# Matching a nanobody to an acidic loop and a hydrophobic patch

This site on a polyketide cyclase from Eubacteriales poses two chemical problems at once. One loop carries a run of carboxylates, which are costly to remove from water unless they gain polar partners. Beside it lies a largely nonpolar surface of proline, leucine, phenylalanine, methionine and isoleucine. A nanobody spanning the site must accommodate both.

Target sequence: MKKFEAQVSLMTGKSDKEIWDIWTDIANWTKWDDSTKVEIDGAFQVGSTIRCHTEGDDEPRCMTIVSVKENEEFTDQTVLPFGKITTSHIIKSFEGNIQVTHKIVAEMNDDMAAMFGTEIFPHIQSGIFEALNRLINL

Starting nanobody sequence: DVQLQESGGGLVQAGGSLRLSCAASGSISRRLVVGWWRQAPGKEREFVARIFRSSTTDLADSVKGRFTISIDSAENTLALQMNRLKPEDTAVYYCFAIGFSEYWGQGTQVTVSS

The two are predicted to dock like this:
Amino acid sequence: MKKFEAQVSLMTGKSDKEIWDIWTDIANWTKWDDSTKVEIDGAFQVGSTIRCHTEGDDEPRCMTIVSVKENEEFTDQTVLPFGKITTSHIIKSFEGNIQVTHKIVAEMNDDMAAMFGTEIFPHIQSGIFEALNRLINL
Amino acid sequence: DVQLQESGGGLVQAGGSLRLSCAASGSISRRLVVGWWRQAPGKEREFVARIFRSSTTDLADSVKGRFTISIDSAENTLALQMNRLKPEDTAVYYCFAIGFSEYWGQGTQVTVSS
Repeated sequence: MKKFEAQVSLMTGKSDKEIWDIWTDIANWTKWDDSTKVEIDGAFQVGSTIRCHTEGDDEPRCMTIVSVKENEEFTDQTVLPFGKITTSHIIKSFEGNIQVTHKIVAEMNDDMAAMFGTEIFPHIQSGIFEALNRLINL
Repeated sequence: DVQLQESGGGLVQAGGSLRLSCAASGSISRRLVVGWWRQAPGKEREFVARIFRSSTTDLADSVKGRFTISIDSAENTLALQMNRLKPEDTAVYYCFAIGFSEYWGQGTQVTVSS
């Protein structure tokens, strides 16, 4: 089992409620995320599945919500045949401003880790910064 | 969904060759891993060969030097060239693809007679 981590934290003038409303407005994730379509099966709650469609992929990425603390954080997980990706989304107050963090932890089977680290993870690293930057500038 | 369909199996004498093909409904070259597994009667399914998106190939020791795996991007097919076949290569051969999910074909029978 090999672990890959990436994290971005940005300060914003938006309130915690504004950020929360952006995160929970699933259909409009395409305004900040590189998805072409995003859907959720049911309410925004633990156990619900978010489906992200990306141009060029034949199937969506299915992410299960595993933790929700309104106006504070939510966490999702993607289970893959060769590993698991956990994405954390966190709001913290910092000297009267709001800090928003997106963090990815990918855990990969040893025989798939080199390919993942070479072919996939670099795009994840650049993508999380660009997505969060767009999000705070909505 | 990705659909996978194998072809090219059959009966061949030991020392002969066969070429298996796997057609996919989606892009094979965009998959993280594509490849072949096989299952002989009464045995567990075993790894044969795979190609990673990086074009790196990996072959089971038992087939190195005899089998070659390749992708034809223009036809969107995965191929397994099997040379110098032995009776122990007799099995059902399955195409597989891995991305966010795992997909398998229904298999094609390869029988190598002595």

All structures and binding effects described here are computed and would need experimental confirmation. Residues are numbered sequentially along each chain, not by an antibody scheme. Mutations are always in the binder, and each design is built from and compared with the best so far, called the reference.

## 1. Arg53Ser+Phe100Ser

For Arg53Ser+Phe100Ser, the predicted verdict is a large loss. In the starting binder, Phe100 of CDR3 lies against target Glu59, Pro60, Arg61 and Leu80, with a backbone hydrogen bond to Glu59, whereas Arg53 of CDR2 only grazes target Ile120. The variant cannot be placed reliably. Removal of the ring is the likelier cause, although the mutations are not separated. The starting design remains the reference.

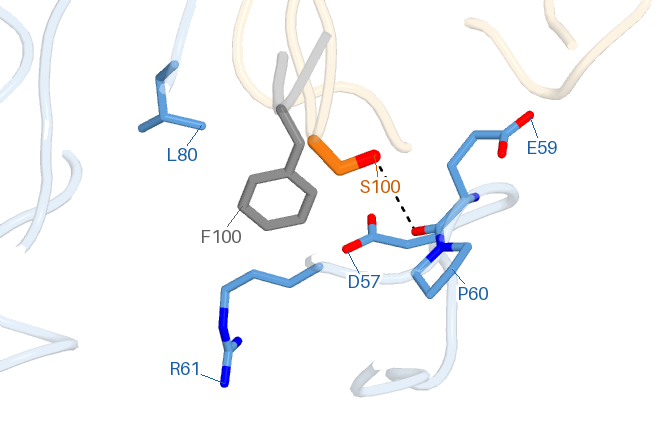
Phe100Ser beside target Glu59, Pro60, Arg61 and Leu80, with the old side chain gray, the new one orange and target residues blue. Throughout, dashed lines are the polar contacts of just the one model drawn; the discussion ignores those that don't recur across predictions.

## 2. Arg31Lys+Leu32Val+Arg53Ile

Arg31Lys+Leu32Val+Arg53Ile is expected to raise affinity. In CDR1, Lys31 preserves the salt bridge to target Asp58, and the smaller Val32 still meets target Phe82, Met115 and Ile120. Binder Ile53 gains a nonpolar contact with target Met115. A better hydrophobic fit may outweigh two lost links, from binder Arg50 to target Asp111 and from the binder's Ser101 backbone to target Glu59. All three mutations are carried forward.

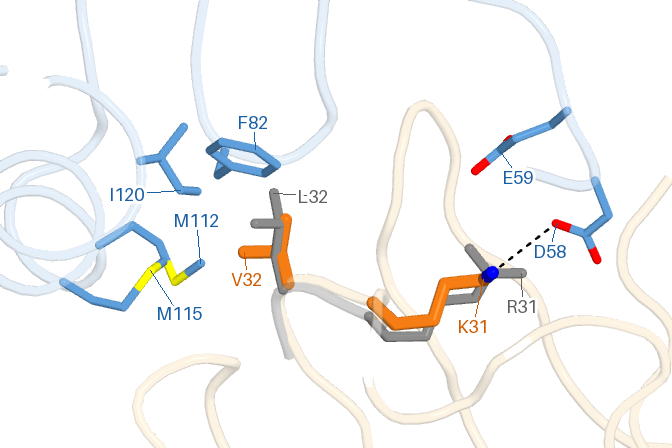
Leu32Val and Arg31Lys with target Asp58, Phe82, Met115 and Ile120.

## 3. Ile53Lys

The Ile53Lys variant is predicted to bind about as strongly as the reference. Lysine keeps this CDR2 position in contact with target Met115 and also reaches Glu119, while binder Arg50 regains its salt bridge to target Asp111. Lysine's methylene chain plausibly stands in for isoleucine, but the additions bring no clear benefit, and Ile53 stays.

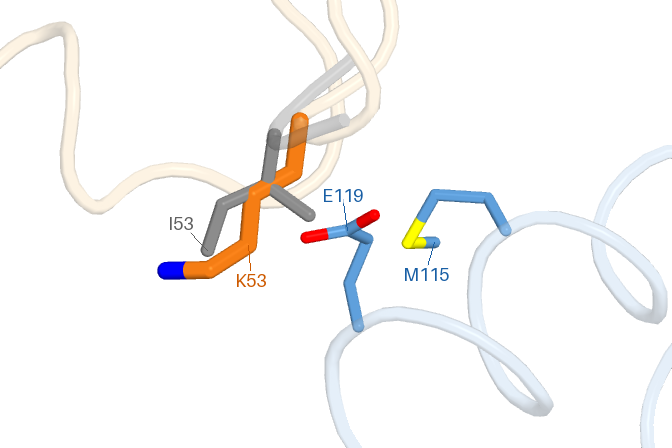
Ile53Lys beside target Met115 and Glu119.

## 4. Phe100Tyr

With Phe100Tyr in place, the modelled binder appears to match the reference. Tyrosine reproduces the backbone hydrogen bond to target Glu59 and the packing against Glu59, Pro60, Arg61 and Leu80, although binder Ile53 loses contact with target Met115. The shared ring seems to do the work, and the mutation is not adopted.

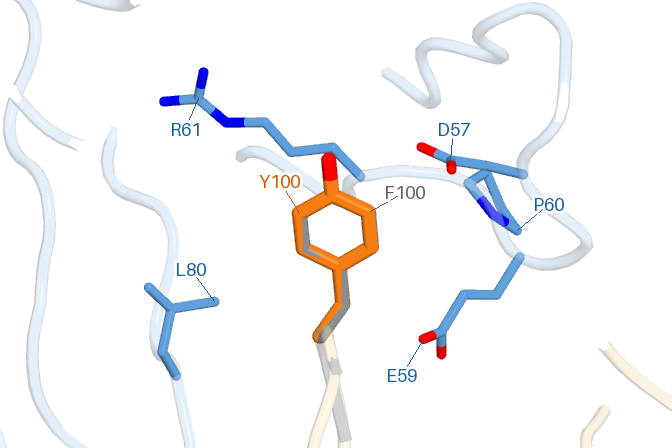
Phe100Tyr with target Glu59, Pro60, Arg61 and Leu80.

## 5. Phe100Glu

Phe100Glu sends predicted binding far below the reference and is discarded. No dependable bound structure emerges, so the explanation is an inference. Glutamate removes the ring that rests on target Pro60 and Leu80, and would bring negative charge to an already acidic loop.

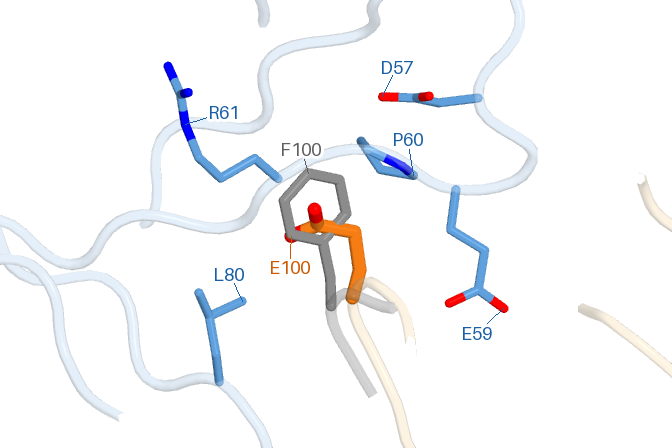
Phe100Glu with target Asp57, Glu59, Pro60, Arg61 and Leu80.

## 6. Ser54Gly+Gly99Lys

The computed verdict on Ser54Gly+Gly99Lys is a gain. In CDR3, Gly99 only skims the target, whereas Lys99 lies against target Asp57 and forms a salt bridge with it. In CDR2, Gly54 largely gives up serine's contact with target Glu119.

The binder's framework also engages, with Val2 meeting target Asp58 and Glu59 and Ser25 hydrogen-bonding to that aspartate, while binder Ile53 loosens from target Met115. The new charge pair is a plausible cause, though it is not tested alone. Both mutations enter the reference.

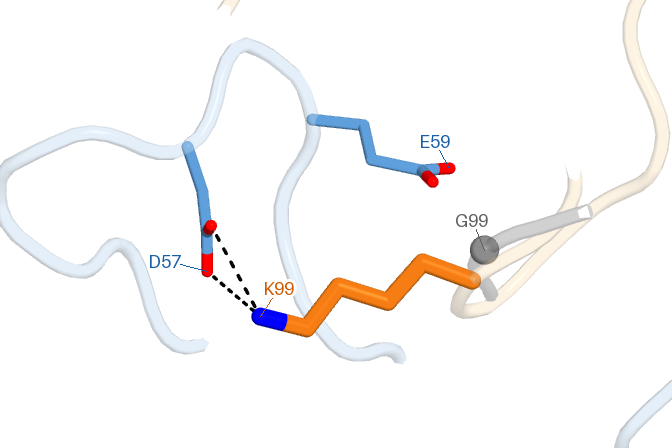
Gly99Lys beside target Asp57 and Glu59.

## 7. Arg30Lys+Phe100Leu

Arg30Lys+Phe100Leu is expected to lower affinity sharply. Arg30 of CDR1 bonds to the backbone of target Glu55, rests on Gly56 and pairs with Asp57; lysine merely brushes Gly56. Binder Leu100 still meets target Glu59 and Arg61 but loses Pro60, Leu80 and the backbone hydrogen bond. Conserving charge and hydrophobicity thus fails to conserve the contacts, probably because the flat guanidinium and aromatic groups matter. Neither mutation is kept.

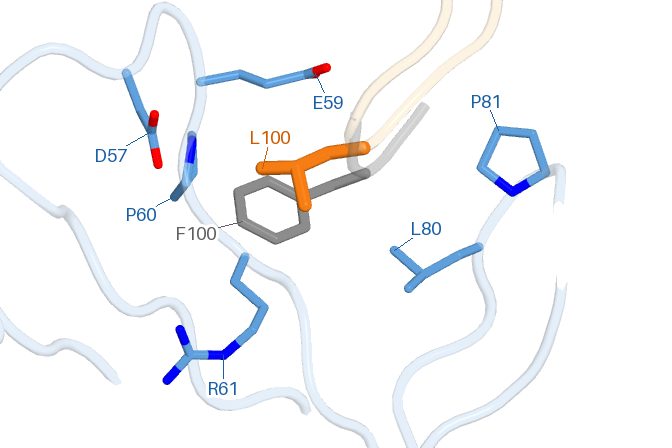
Phe100Leu with target Glu59, Pro60, Arg61 and Leu80.

## 8. Ile53Trp+Phe100Gly+Tyr103Pro

The Ile53Trp+Phe100Gly+Tyr103Pro variant is predicted to bind far less strongly than the reference, which stands. Its position on the target is too uncertain to assign contacts. Glycine deletes the binder's Phe100 ring, proline replaces a CDR3 tyrosine that touches and hydrogen-bonds to target Glu59, and tryptophan adds bulk where isoleucine scarcely reaches target Met115 and Glu119. Any of these could contribute.

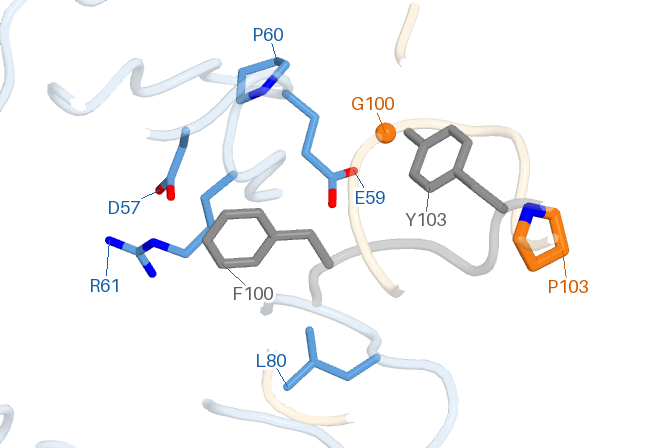
Phe100Gly and Tyr103Pro laid onto the earlier design's pose, with target Glu59, Pro60, Arg61 and Leu80.

## 9. Val32Leu

With Val32Leu in place, the binder is predicted to underperform the reference. Leucine retains valine's contacts with target Phe82, Met115 and Ile120 and adds Met112, so the contacts alone do not explain the loss. The compact, branched valine may fit with less strain, and it is retained. This reversal suggests that it contributes to the gain in design 2.

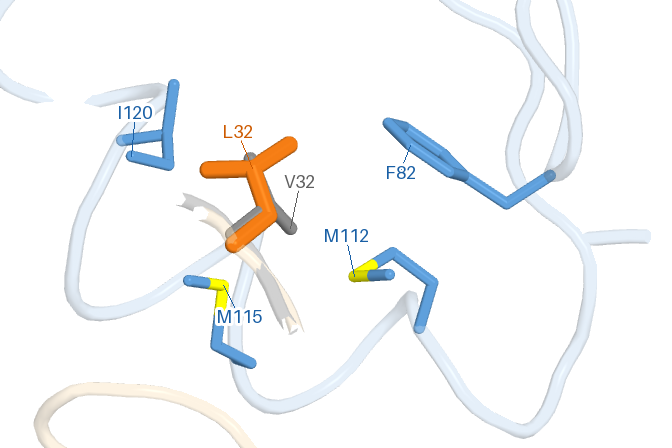
Val32Leu among target Phe82, Met112, Met115 and Ile120.

## 10. Ser27Ile+Lys31Arg+Tyr103Lys

Ser27Ile+Lys31Arg+Tyr103Lys leaves computed binding level with the reference. In CDR1, Ile27 turns serine's glancing contact with target Gly56 into packing and a hydrogen bond between backbones, while Arg31 keeps the salt bridge to target Asp58. Binder Lys103 trades tyrosine's packing and hydrogen bond with target Glu59 for a salt bridge. Lost contacts at binder Asp1 and Val2 may offset any gains. The reference is unchanged.

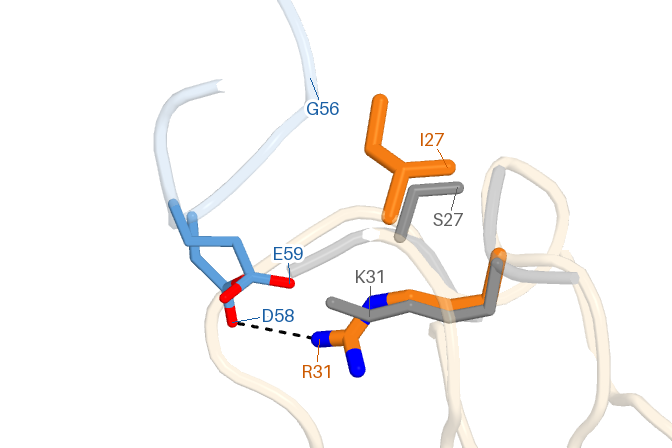
Lys31Arg and Ser27Ile with target Gly56, Asp58 and Glu59.

## 11. Arg30Ser+Lys99Asn+Phe100Tyr

For Arg30Ser+Lys99Asn+Phe100Tyr, the prediction is a loss. Both salt bridges to target Asp57 disappear: binder Ser30 hydrogen-bonds to the backbone of target Gly56, and binder Asn99 makes only marginal contact. The new tyrosine keeps the ring's packing and hydrogen-bonds to target Asp57, but a neutral donor seems a poor substitute for the cations. The set is dropped.

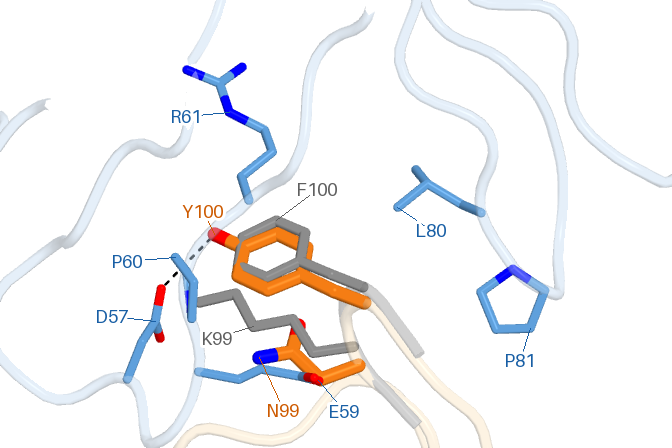
Phe100Tyr and Lys99Asn with target Asp57, Glu59, Pro60 and Leu80.

## 12. Ser27Met+Arg50Tyr+Phe100Tyr

Ser27Met+Arg50Tyr+Phe100Tyr is expected to lower affinity and is not adopted. Binder Met27 gains a backbone hydrogen bond to target Gly56, and binder Tyr100 preserves phenylalanine's contacts. In CDR2, however, Tyr50 loses arginine's salt bridge to target Asp111 and finds no stable partner, while binder Val32 loses target Met115. These losses may account for the decline.

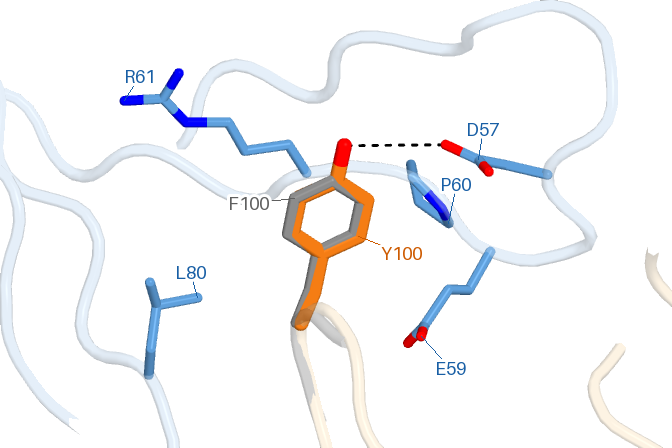
Phe100Tyr beside target Glu59, Pro60, Arg61 and Leu80.

## 13. Ser27Thr

The Ser27Thr variant is predicted to bind more strongly, and becomes the reference. Where serine hardly reaches target Gly56, threonine packs against it and hydrogen-bonds to its backbone through both main chain and side chain. Isoleucine and methionine also make the main-chain bond, but only threonine combines branching with a hydroxyl, which may explain the benefit. Elsewhere, binder Ile53 gains target Ile120 and binder Ser55 loses target Met115.

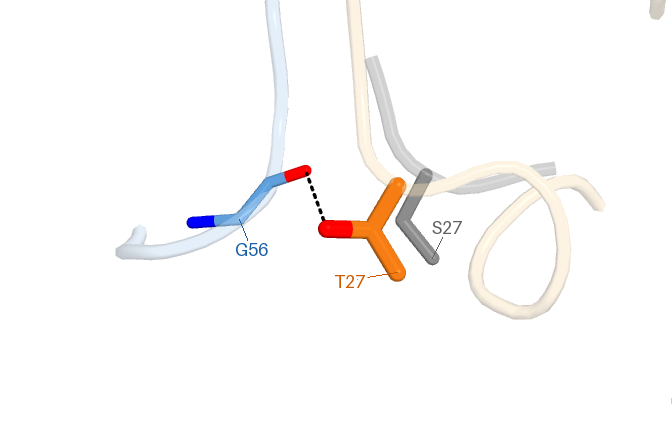
Ser27Thr beside target Gly56.

## 14. Arg30Ser

With Arg30Ser in place, modelled binding falls far short of the reference. Serine retains only a faint contact with target Gly56, losing the backbone bond to Glu55 and the salt bridge to Asp57. Binder Val2 and Ser25 also release the acidic loop, and a regained salt bridge from binder Arg50 to target Asp111 does not compensate. Binder Arg30 appears to anchor this side of the interface, and it stays.

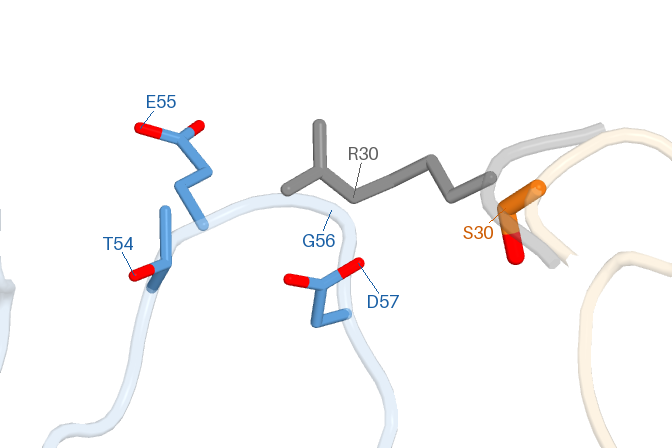
Arg30Ser with target Thr54, Glu55, Gly56 and Asp57.

## 15. Val33Ala+Phe100Tyr

Val33Ala+Phe100Tyr moves predicted binding down and is set aside. In CDR1, Ala33 loses valine's slight contact with target Met112. Binder Tyr100 here lacks both the contact with target Leu80 and the backbone bond to Glu59. Binder Val2 and Ser25 disengage as other contacts form, including a salt bridge from binder Lys31 to target Glu59. This suggests a shifted fit that cannot be assigned to either mutation.

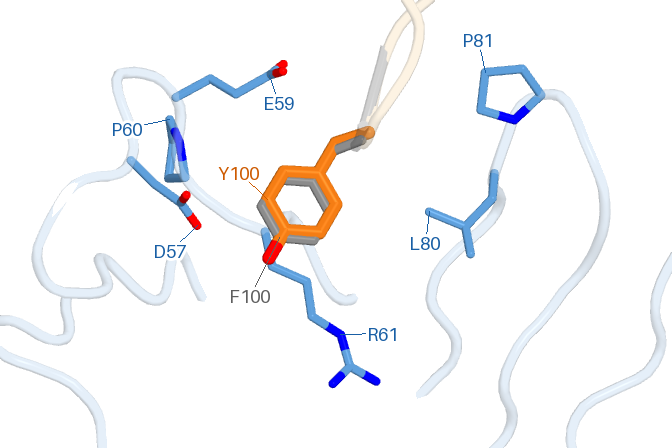
Phe100Tyr with target Glu59, Pro60, Arg61, Leu80 and Pro81.

## 16. Arg30Ser+Ile53Lys+Phe100Tyr

The computed verdict on Arg30Ser+Ile53Lys+Phe100Tyr is a loss, and the reference stands. Serine again forfeits the bonds to target Glu55 and Asp57. Lysine keeps target Met115 and exchanges Ile120 for Glu119, while tyrosine hydrogen-bonds to target Asp57 instead of Glu59. The decline is milder than with Arg30Ser alone, perhaps because tyrosine partly satisfies the aspartate, although the lysine could also help.

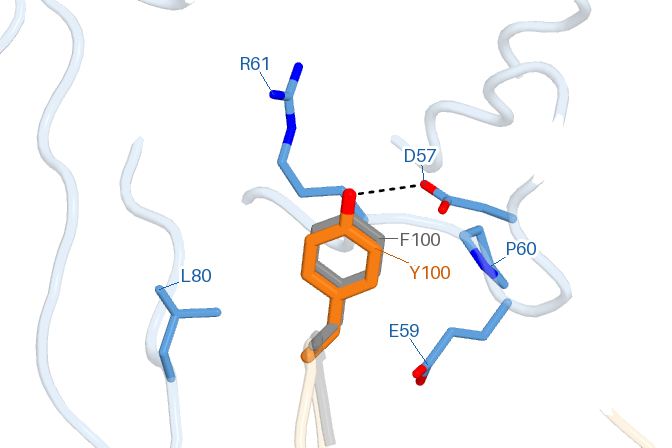
Phe100Tyr with target Asp57, Glu59, Pro60, Arg61 and Leu80.

## What the target asks of a binder

The best design overall is design 13, carrying Ser27Thr+Arg31Lys+Leu32Val+Arg53Ile+Ser54Gly+Gly99Lys. It is predicted to bind far better than the starting nanobody, with moderate confidence in the modelled interface.

Final sequence: DVQLQESGGGLVQAGGSLRLSCAASGTISRKVVVGWWRQAPGKEREFVARIFIGSTTDLADSVKGRFTISIDSAENTLALQMNRLKPEDTAVYYCFAIKFSEYWGQGTQVTVSS

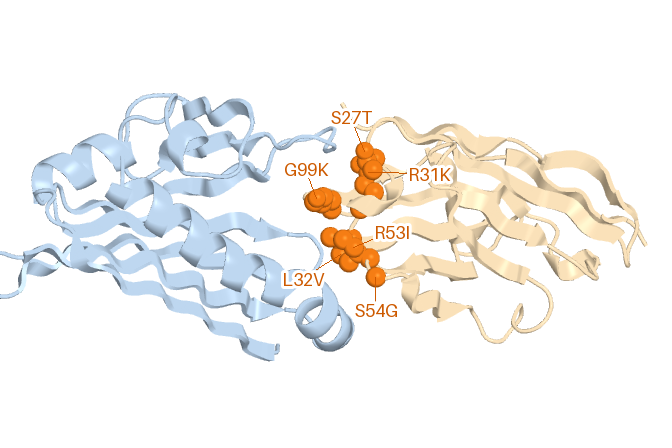
The final complex, with the target pale blue, the binder pale orange and side chains that differ from the start as orange spheres.

Along the target's acidic loop, the predictions favor cations and hydrogen-bond donors. Binder Arg30 and Lys99 share target Asp57, either lysine or arginine at binder position 31 pairs with target Asp58, and binder Thr27 holds the backbone of target Gly56. The binder's Val2, Ser25, Gly26 and Tyr103 support this arrangement.

For packing, they favor an aromatic ring at binder position 100: phenylalanine, or tyrosine, which is neutral when tested alone. Compact Val32 suits the hydrophobic patch, alongside binder Phe52 and Ile98, while position 53 accepts isoleucine or lysine.

The changes most clearly disfavored in the binder are serine at position 30, an acid at 100 and, less severely, leucine at 32. Every design lacking either Arg30 or the ring at position 100 is predicted to bind less well than its reference.